Interviewer: What surface does the binder cover?

Designer: A largely helical face of a chemotaxis protein from Campylobacterales, possibly just one domain of it, where hydrophobic side chains lie among charged ones. Every structure and binding effect discussed here is predicted by computation, not measured.

Interviewer: The target sequence is: MAIDNSSYDSLENTYVKIQEFFDKNQLKAEHSAMIVKHEELAELLESFDVEALEEQSKDINALHKQLDEIKEVSEKIVENLNDVGDSVSSATKVASGLDEVFLKITKIIV

The starting binder, a nanobody, is: DVQLVESGGGLVQPGGSLRLSCAASESDLSGYAIAWYRQGPGEQRELVAVIINEDLTAYADSVKGRFTISRDNAKNMVYLLMSNLRPEDTAVYYCNRWLGSPWGQGTQVTVSS

Here is the predicted structure of the unmutated complex.
């Protein structure tokens, strides 16, 4: 099967957009959750391998649905970074979105 | 870096239960996704359970319905309640940040009659 890396690409884009947010803003204690989860996303990207997941999958259609859901959540995180609200509200929404990504990925790999 | 110490392992008969504990000495765990891993004899370390926040948990298929991960932020603890233990659950159990390092010494769980 041809490898569709769009979920990986979306997660990588989310990582980059969060880094751009850090570059544009003075980081404060209120950003600590986002900072930790951004580093966790970096660690995830080092191990996230769609081809390996497909080779190990018992149900490829379920895997593809799960990957699509991860992509959707990842894209929503970027939308939340683009909101004009204060940086604390954005950090909270981003941290919650990253938790959802991590949960969905954990359910695939466990 | 968050330093975590595992405890609560021991020898138990098949069908028995144990509760493992994961403590941090220097850091507040409440902001971190915490996972339990295990490594059986001659095997690679595998992910067993993750608690991402109080309400978001995931489990390996081999332990679903038998193991429960939980956290008590007031005590700064994460737990793994293991029920209906089987010989194949025999392993050294480690807690860590999800995807984190370094690893502690772990706690041995041995399931044998």

Numbering runs sequentially along each chain, with no antibody scheme. How do they meet?

Designer: In the binder's CDR1, Y32 rests against target V36. In CDR2, V50 and A58 meet target T106, L56 meets D99, and I52 lies across D99, F102 and L103. In CDR3, R97 forms a salt bridge with target E43, W98 covers F102, I105 and T106, and L99 meets E43 and L44. Framework L47 touches target I109 and V110. Mutations are always in the binder, and each candidate is compared with the incumbent, the best design so far.

Interviewer: What about Y32D, V50K and R97L together?

Designer: The calculation strongly disfavors them and cannot place the binder reliably. They put charges where the binder meets target V36 and T106, and remove the positive partner of E43. Any of these could be responsible.

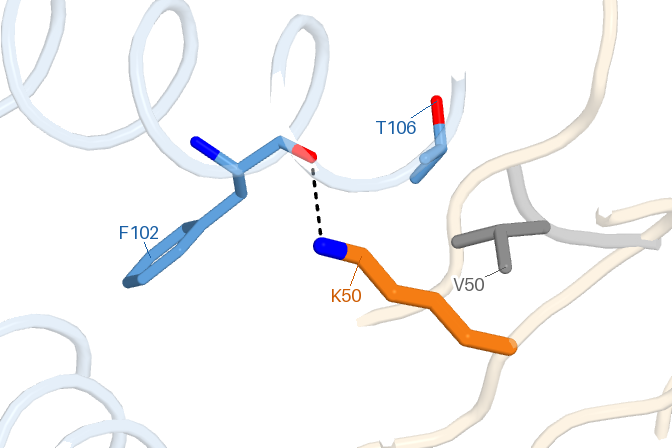
V50K beside target F102 and T106, with the old side chain gray, the new one orange and target residues blue. Each close-up shows one of several predicted models, with close polar atoms joined by dashes; the text counts only contacts that most of the models share.

Interviewer: And I52L with Y59K?

Designer: That candidate is predicted to bind much more weakly, again with no dependable pose. Leucine branches differently from isoleucine and may fit less well against target F102 and L103, but lysine also adds charge where Y59 grazes target V110.

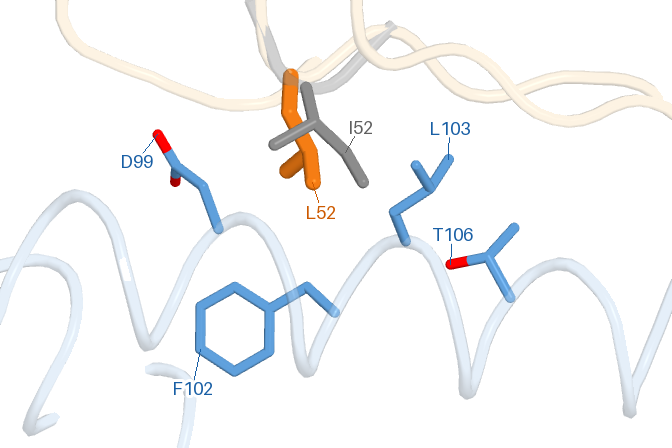
I52L near target D99, F102, L103 and T106.

Interviewer: What does L99Q do?

Designer: It is predicted to make no real difference, so the starting design stays. Glutamine keeps leucine's contacts with target E43 and L44 and adds a hydrogen bond to S47, so this position appears to accept a polar side chain.

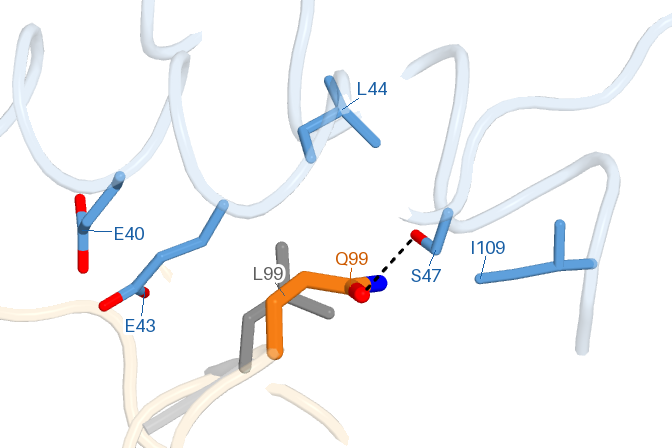
L99Q near target E40, E43, L44, S47 and I109.

Interviewer: How about L56F, A58G and G100S?

Designer: They are expected to hurt badly, and the pose becomes uncertain. Phenylalanine adds bulk by target D99, glycine removes the methyl against T106, and serine may restrict CDR3 at a position without steady target contact. Their effects cannot be separated.

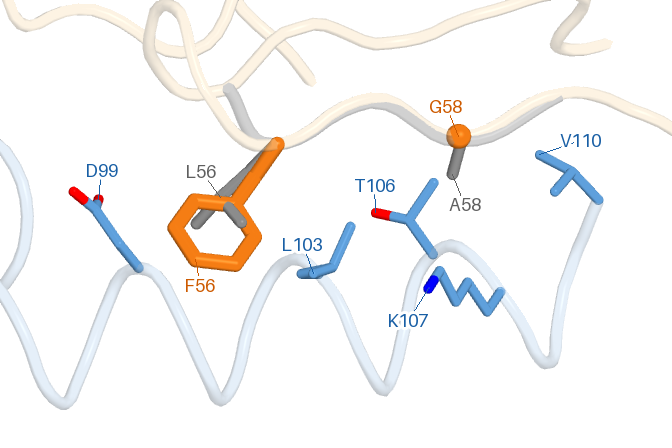
L56F and A58G near target D99, L103, T106, K107 and V110.

Interviewer: Take G31F with Y59V.

Designer: The calculation favors this pair, which becomes the incumbent. G31 only brushes target K37, whereas F31 spreads over S32, A33 and V36, and its backbone hydrogen-bonds to K37. Position 59 stays marginal at target V110. The ring covering small and hydrophobic residues is the likelier cause, though it is not tested alone.

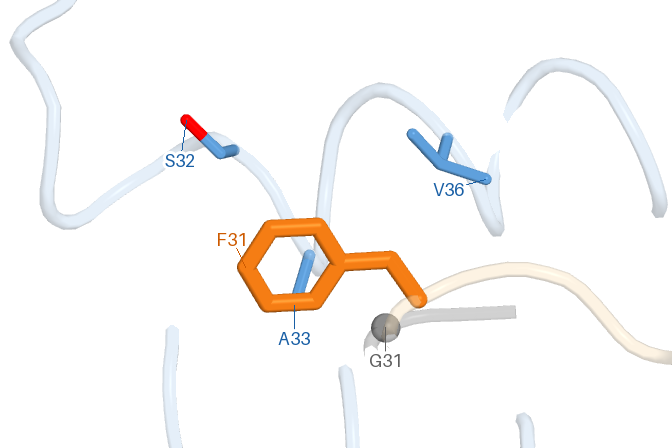
G31F beside target S32, A33 and V36.

Interviewer: What happens with A33T?

Designer: It is predicted to bind more tightly and is carried forward. The backbone hydrogen bond to target E40 remains, and threonine adds one from its hydroxyl, a natural partner for a carboxylate. That seems to outweigh binder L56 losing contact with target L103.

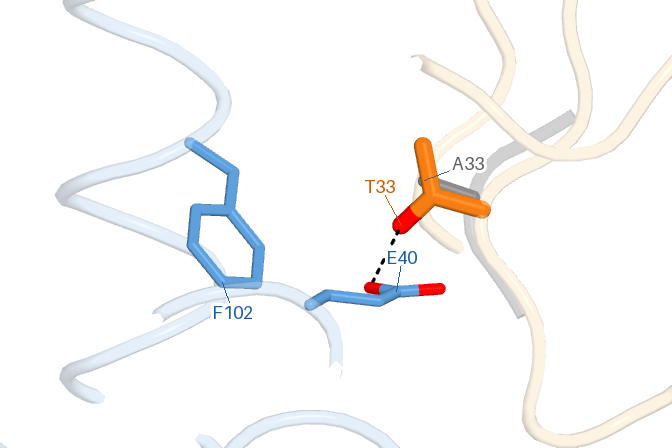
A33T beside target E40 and F102.

Interviewer: And F31I with V59Y?

Designer: Weaker binding is predicted, so the incumbent stands. Isoleucine keeps target V36 but loses S32 and A33, while the restored tyrosine only skims V110. This suggests the ring's breadth matters, though the tyrosine may contribute.

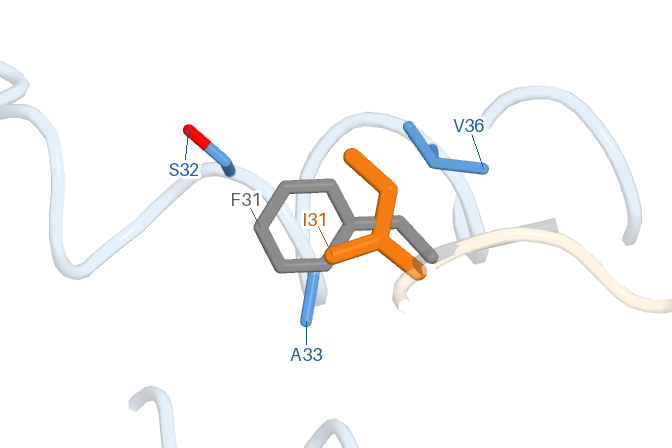
F31I beside target S32, A33 and V36.

Interviewer: What about Y32G?

Designer: It is expected to hurt a great deal. The contact with target V36 goes, glycine just grazes E43, and the binder shifts. Despite new contacts with target E39, T106 and I109, binder F31 leaves S32 and A33, and T33 loses its backbone bond to E40. The ring at 32 apparently holds CDR1 in place.

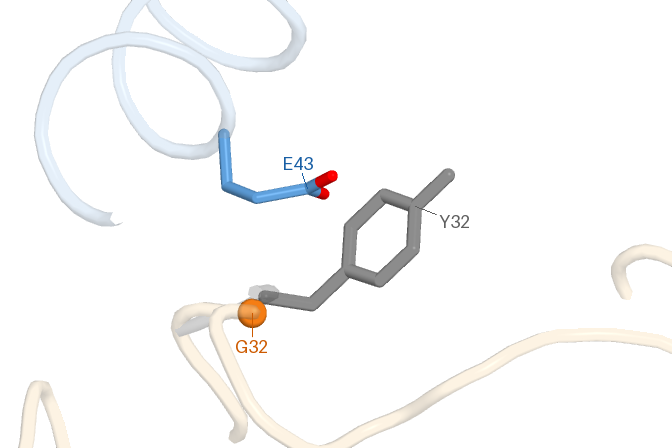
Y32G near target E43.

Interviewer: How do T33S, V59Y and L99G fare?

Designer: The calculation heavily disfavors them. Serine preserves the bonds to target E40, and position 59 remains peripheral. Glycine, however, gives up target L44 and most of its hold on E43, while binder R97 loses its salt bridge and W98 loses target T106. I suspect CDR3 needs a substantial side chain at 99, but this does not isolate it.

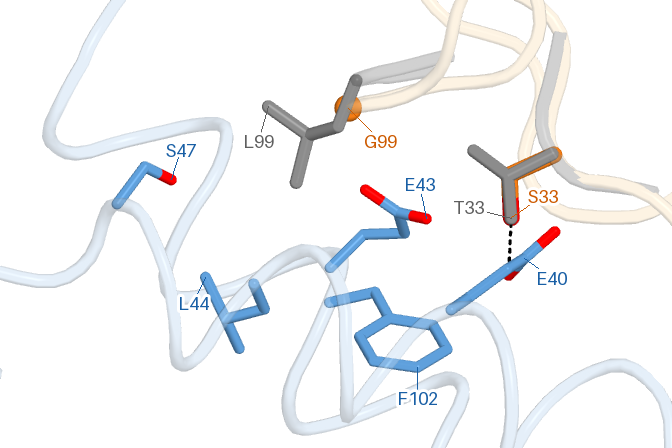
T33S and L99G near target E40, E43, L44, S47 and F102.

Interviewer: Consider F31N, Y32H and I52T.

Designer: Far weaker binding is predicted, with no trustworthy pose. Side chains get smaller and more polar over both target V36 and the F102 and L103 patch. Lost hydrophobic coverage is plausible, but no single mutation can be blamed.

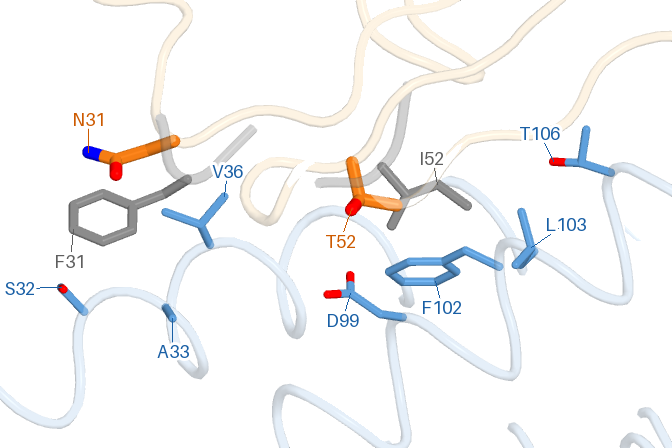
F31N and I52T near target S32, A33, V36, D99, F102, L103 and T106.

Interviewer: What of N53T, in CDR2?

Designer: It is expected to help, and joins the incumbent. Yet asparagine hydrogen-bonds to target D99, while threonine hardly reaches it. The contacts do not explain the gain.

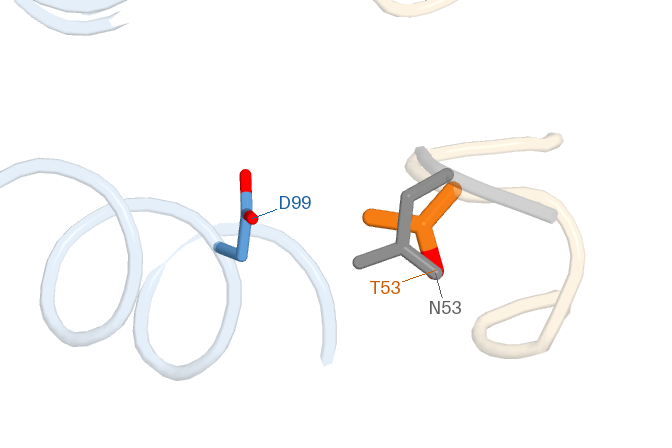
N53T beside target D99.

Interviewer: And I34M?

Designer: Predicted binding is essentially unchanged, so I34 stays. Neither of these hydrophobic side chains makes steady contact with the target.

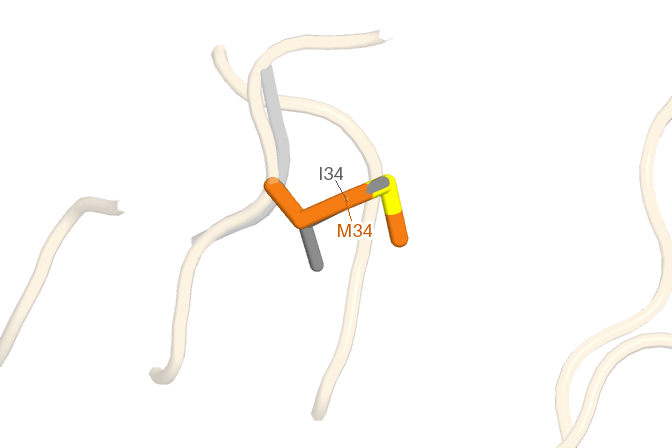
I34M, with no target residue close enough to draw.

Interviewer: What does Y32A do?

Designer: The calculation disfavors it sharply. Like glycine, alanine loses target V36, skims E43 and lets the binder slide. Binder F31 moves from target S32, A33 and V36 to the acidic E40 and E43, presumably poorer partners for a phenyl ring. A methyl seems too small here.

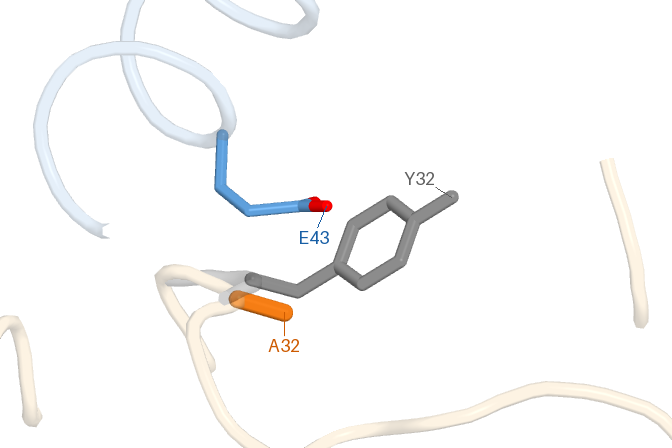
Y32A near target E43.

Interviewer: How about L29I, Y32H and D55E?

Designer: This candidate is predicted to bind more tightly and becomes the incumbent. Histidine keeps a ring against target V36, and binder T53 now settles against target D99. Positions 29 and 55 make no steady target contact before or after. Histidine is evidently acceptable here, but the credit belongs to the set.

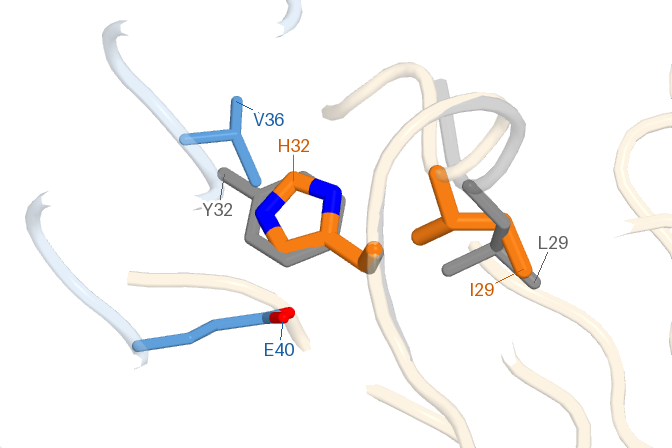
Y32H and L29I, with target V36 and E40.

Interviewer: What happens with T33N?

Designer: It is expected to hurt and is dropped. Asparagine lies against target F102, and the position's hydrogen bonds to E40 vanish. Binder H32 and R97 pick up E40, but W98 loses target L44 and L99 loses E43. Threonine's compact hydroxyl may simply fit better.

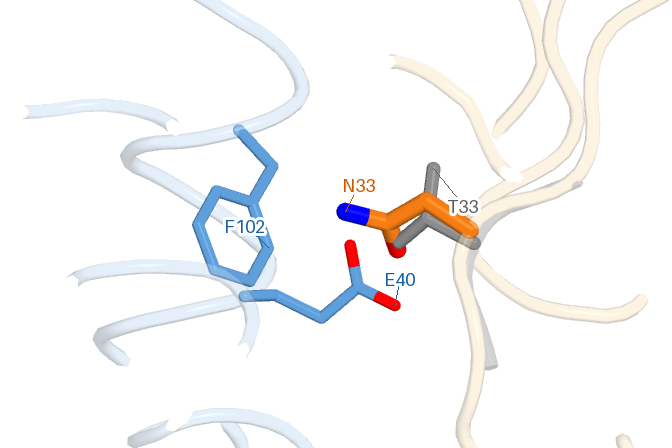
T33N beside target E40 and F102.

Interviewer: And F31V, T33Q and L99I?

Designer: They are strongly disfavored by the calculation, which finds no convincing placement. Valine shrinks the cover over target S32, A33 and V36, glutamine lengthens the partner of E40, and isoleucine changes the shape against E43 and L44. Each is a possible cause.

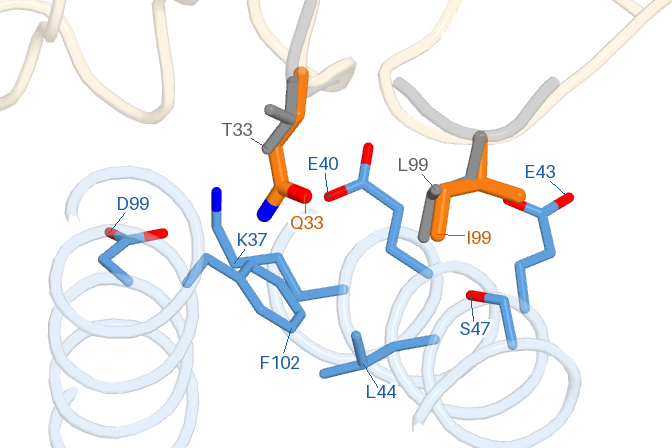
L99I and T33Q near target K37, E40, E43, L44, S47, D99 and F102.

Interviewer: What about F31G, H32Y and T33N?

Designer: Binding is predicted to be much weaker. Tyrosine touches target V36 and E40, and here asparagine does keep the bonds to E40, so those alone are not enough. Glycine leaves target S32 and A33 and only brushes V36 and K37. Binder T53 and L56 also lose target D99, and W98 loses L44. Removing the ring at 31 is my main suspect.

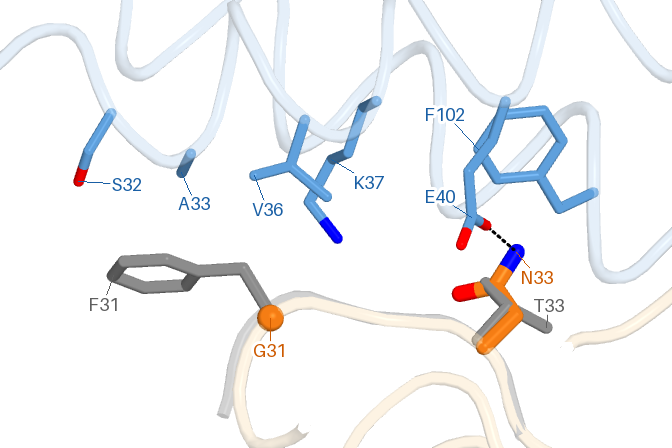
F31G and T33N near target S32, A33, V36, K37, E40 and F102.

Interviewer: How does H32R with V59Y do?

Designer: The pair is expected to hurt severely. Arginine forms salt bridges with target E43 and E46 but abandons V36, and binder T53 loses target D99. Tyrosine again just grazes V110. Exposed charge pairs may not repay the lost packing, although V59Y could share the blame.

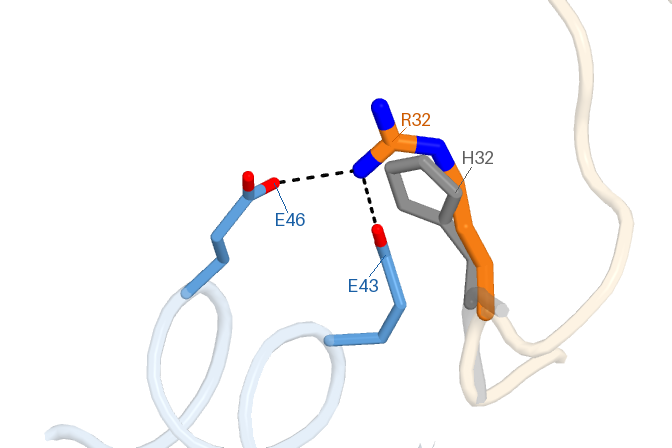
H32R beside target E43 and E46.

Interviewer: And T57Y?

Designer: The calculation disfavors it by a wide margin. Threonine lightly touches target L103 and K107, tyrosine makes no steady contact, and binder W98 loses target T106. The bulk may disturb CDR2, but these small contact changes hardly account for so large an effect.

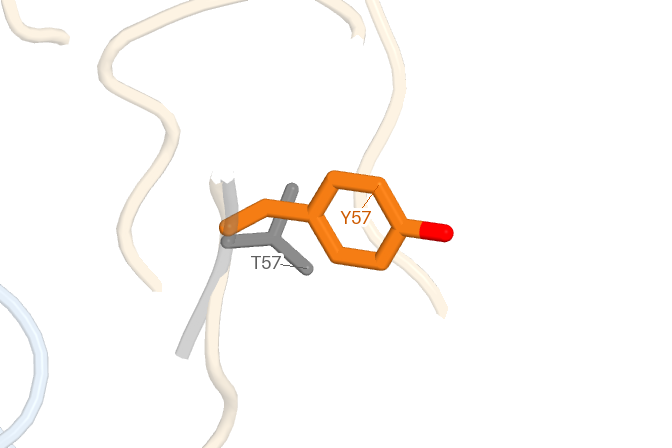
T57Y, with no target residue close enough to draw.

Interviewer: Which design comes out best overall?

Designer: The one carrying L29I, G31F, Y32H, A33T, N53T, D55E and Y59V. It is predicted to bind far more tightly than the start, with a confidently modelled interface. Its sequence is: DVQLVESGGGLVQPGGSLRLSCAASESDISFHTIAWYRQGPGEQRELVAVIITEELTAVADSVKGRFTISRDNAKNMVYLLMSNLRPEDTAVYYCNRWLGSPWGQGTQVTVSS

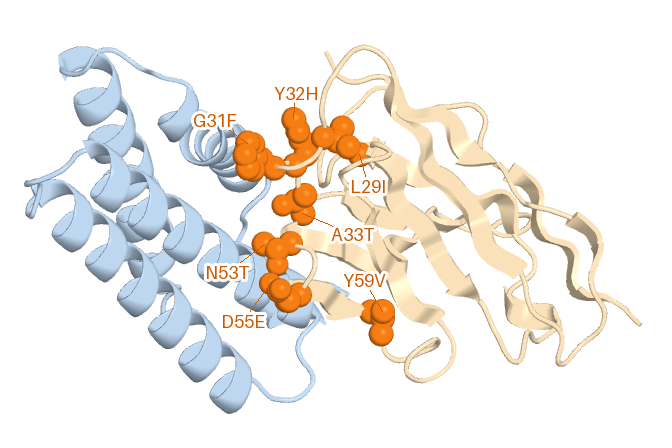
The whole final complex, with the target pale blue, the binder pale orange and side chains that differ from the start as orange spheres.

Interviewer: So what does this target want from a binder?

Designer: In CDR1, the predictions favor a broad aromatic at 31 over target S32, A33 and V36, a histidine or tyrosine ring at 32 against V36, and threonine at 33 bonding to E40. In CDR2 they favor threonine at 53, and the best design retains aliphatic V50, I52 and L56 over target T106, F102, L103 and D99, though those are only ever changed in combinations.

In CDR3 it keeps R97 paired with target E43, and leucine at 99 against E43 and L44, where glutamine does about as well. W98, spanning target L44, F102, I105, T106 and I109, is never varied, nor are framework L47 and A60 by target V110.

The predictions argue against tiny residues at 32, asparagine at 33 and tyrosine at 57. Less certainly, they discourage shrinking 31 or 99, restoring tyrosine at 59, and trading the packing against target V36 for salt bridges.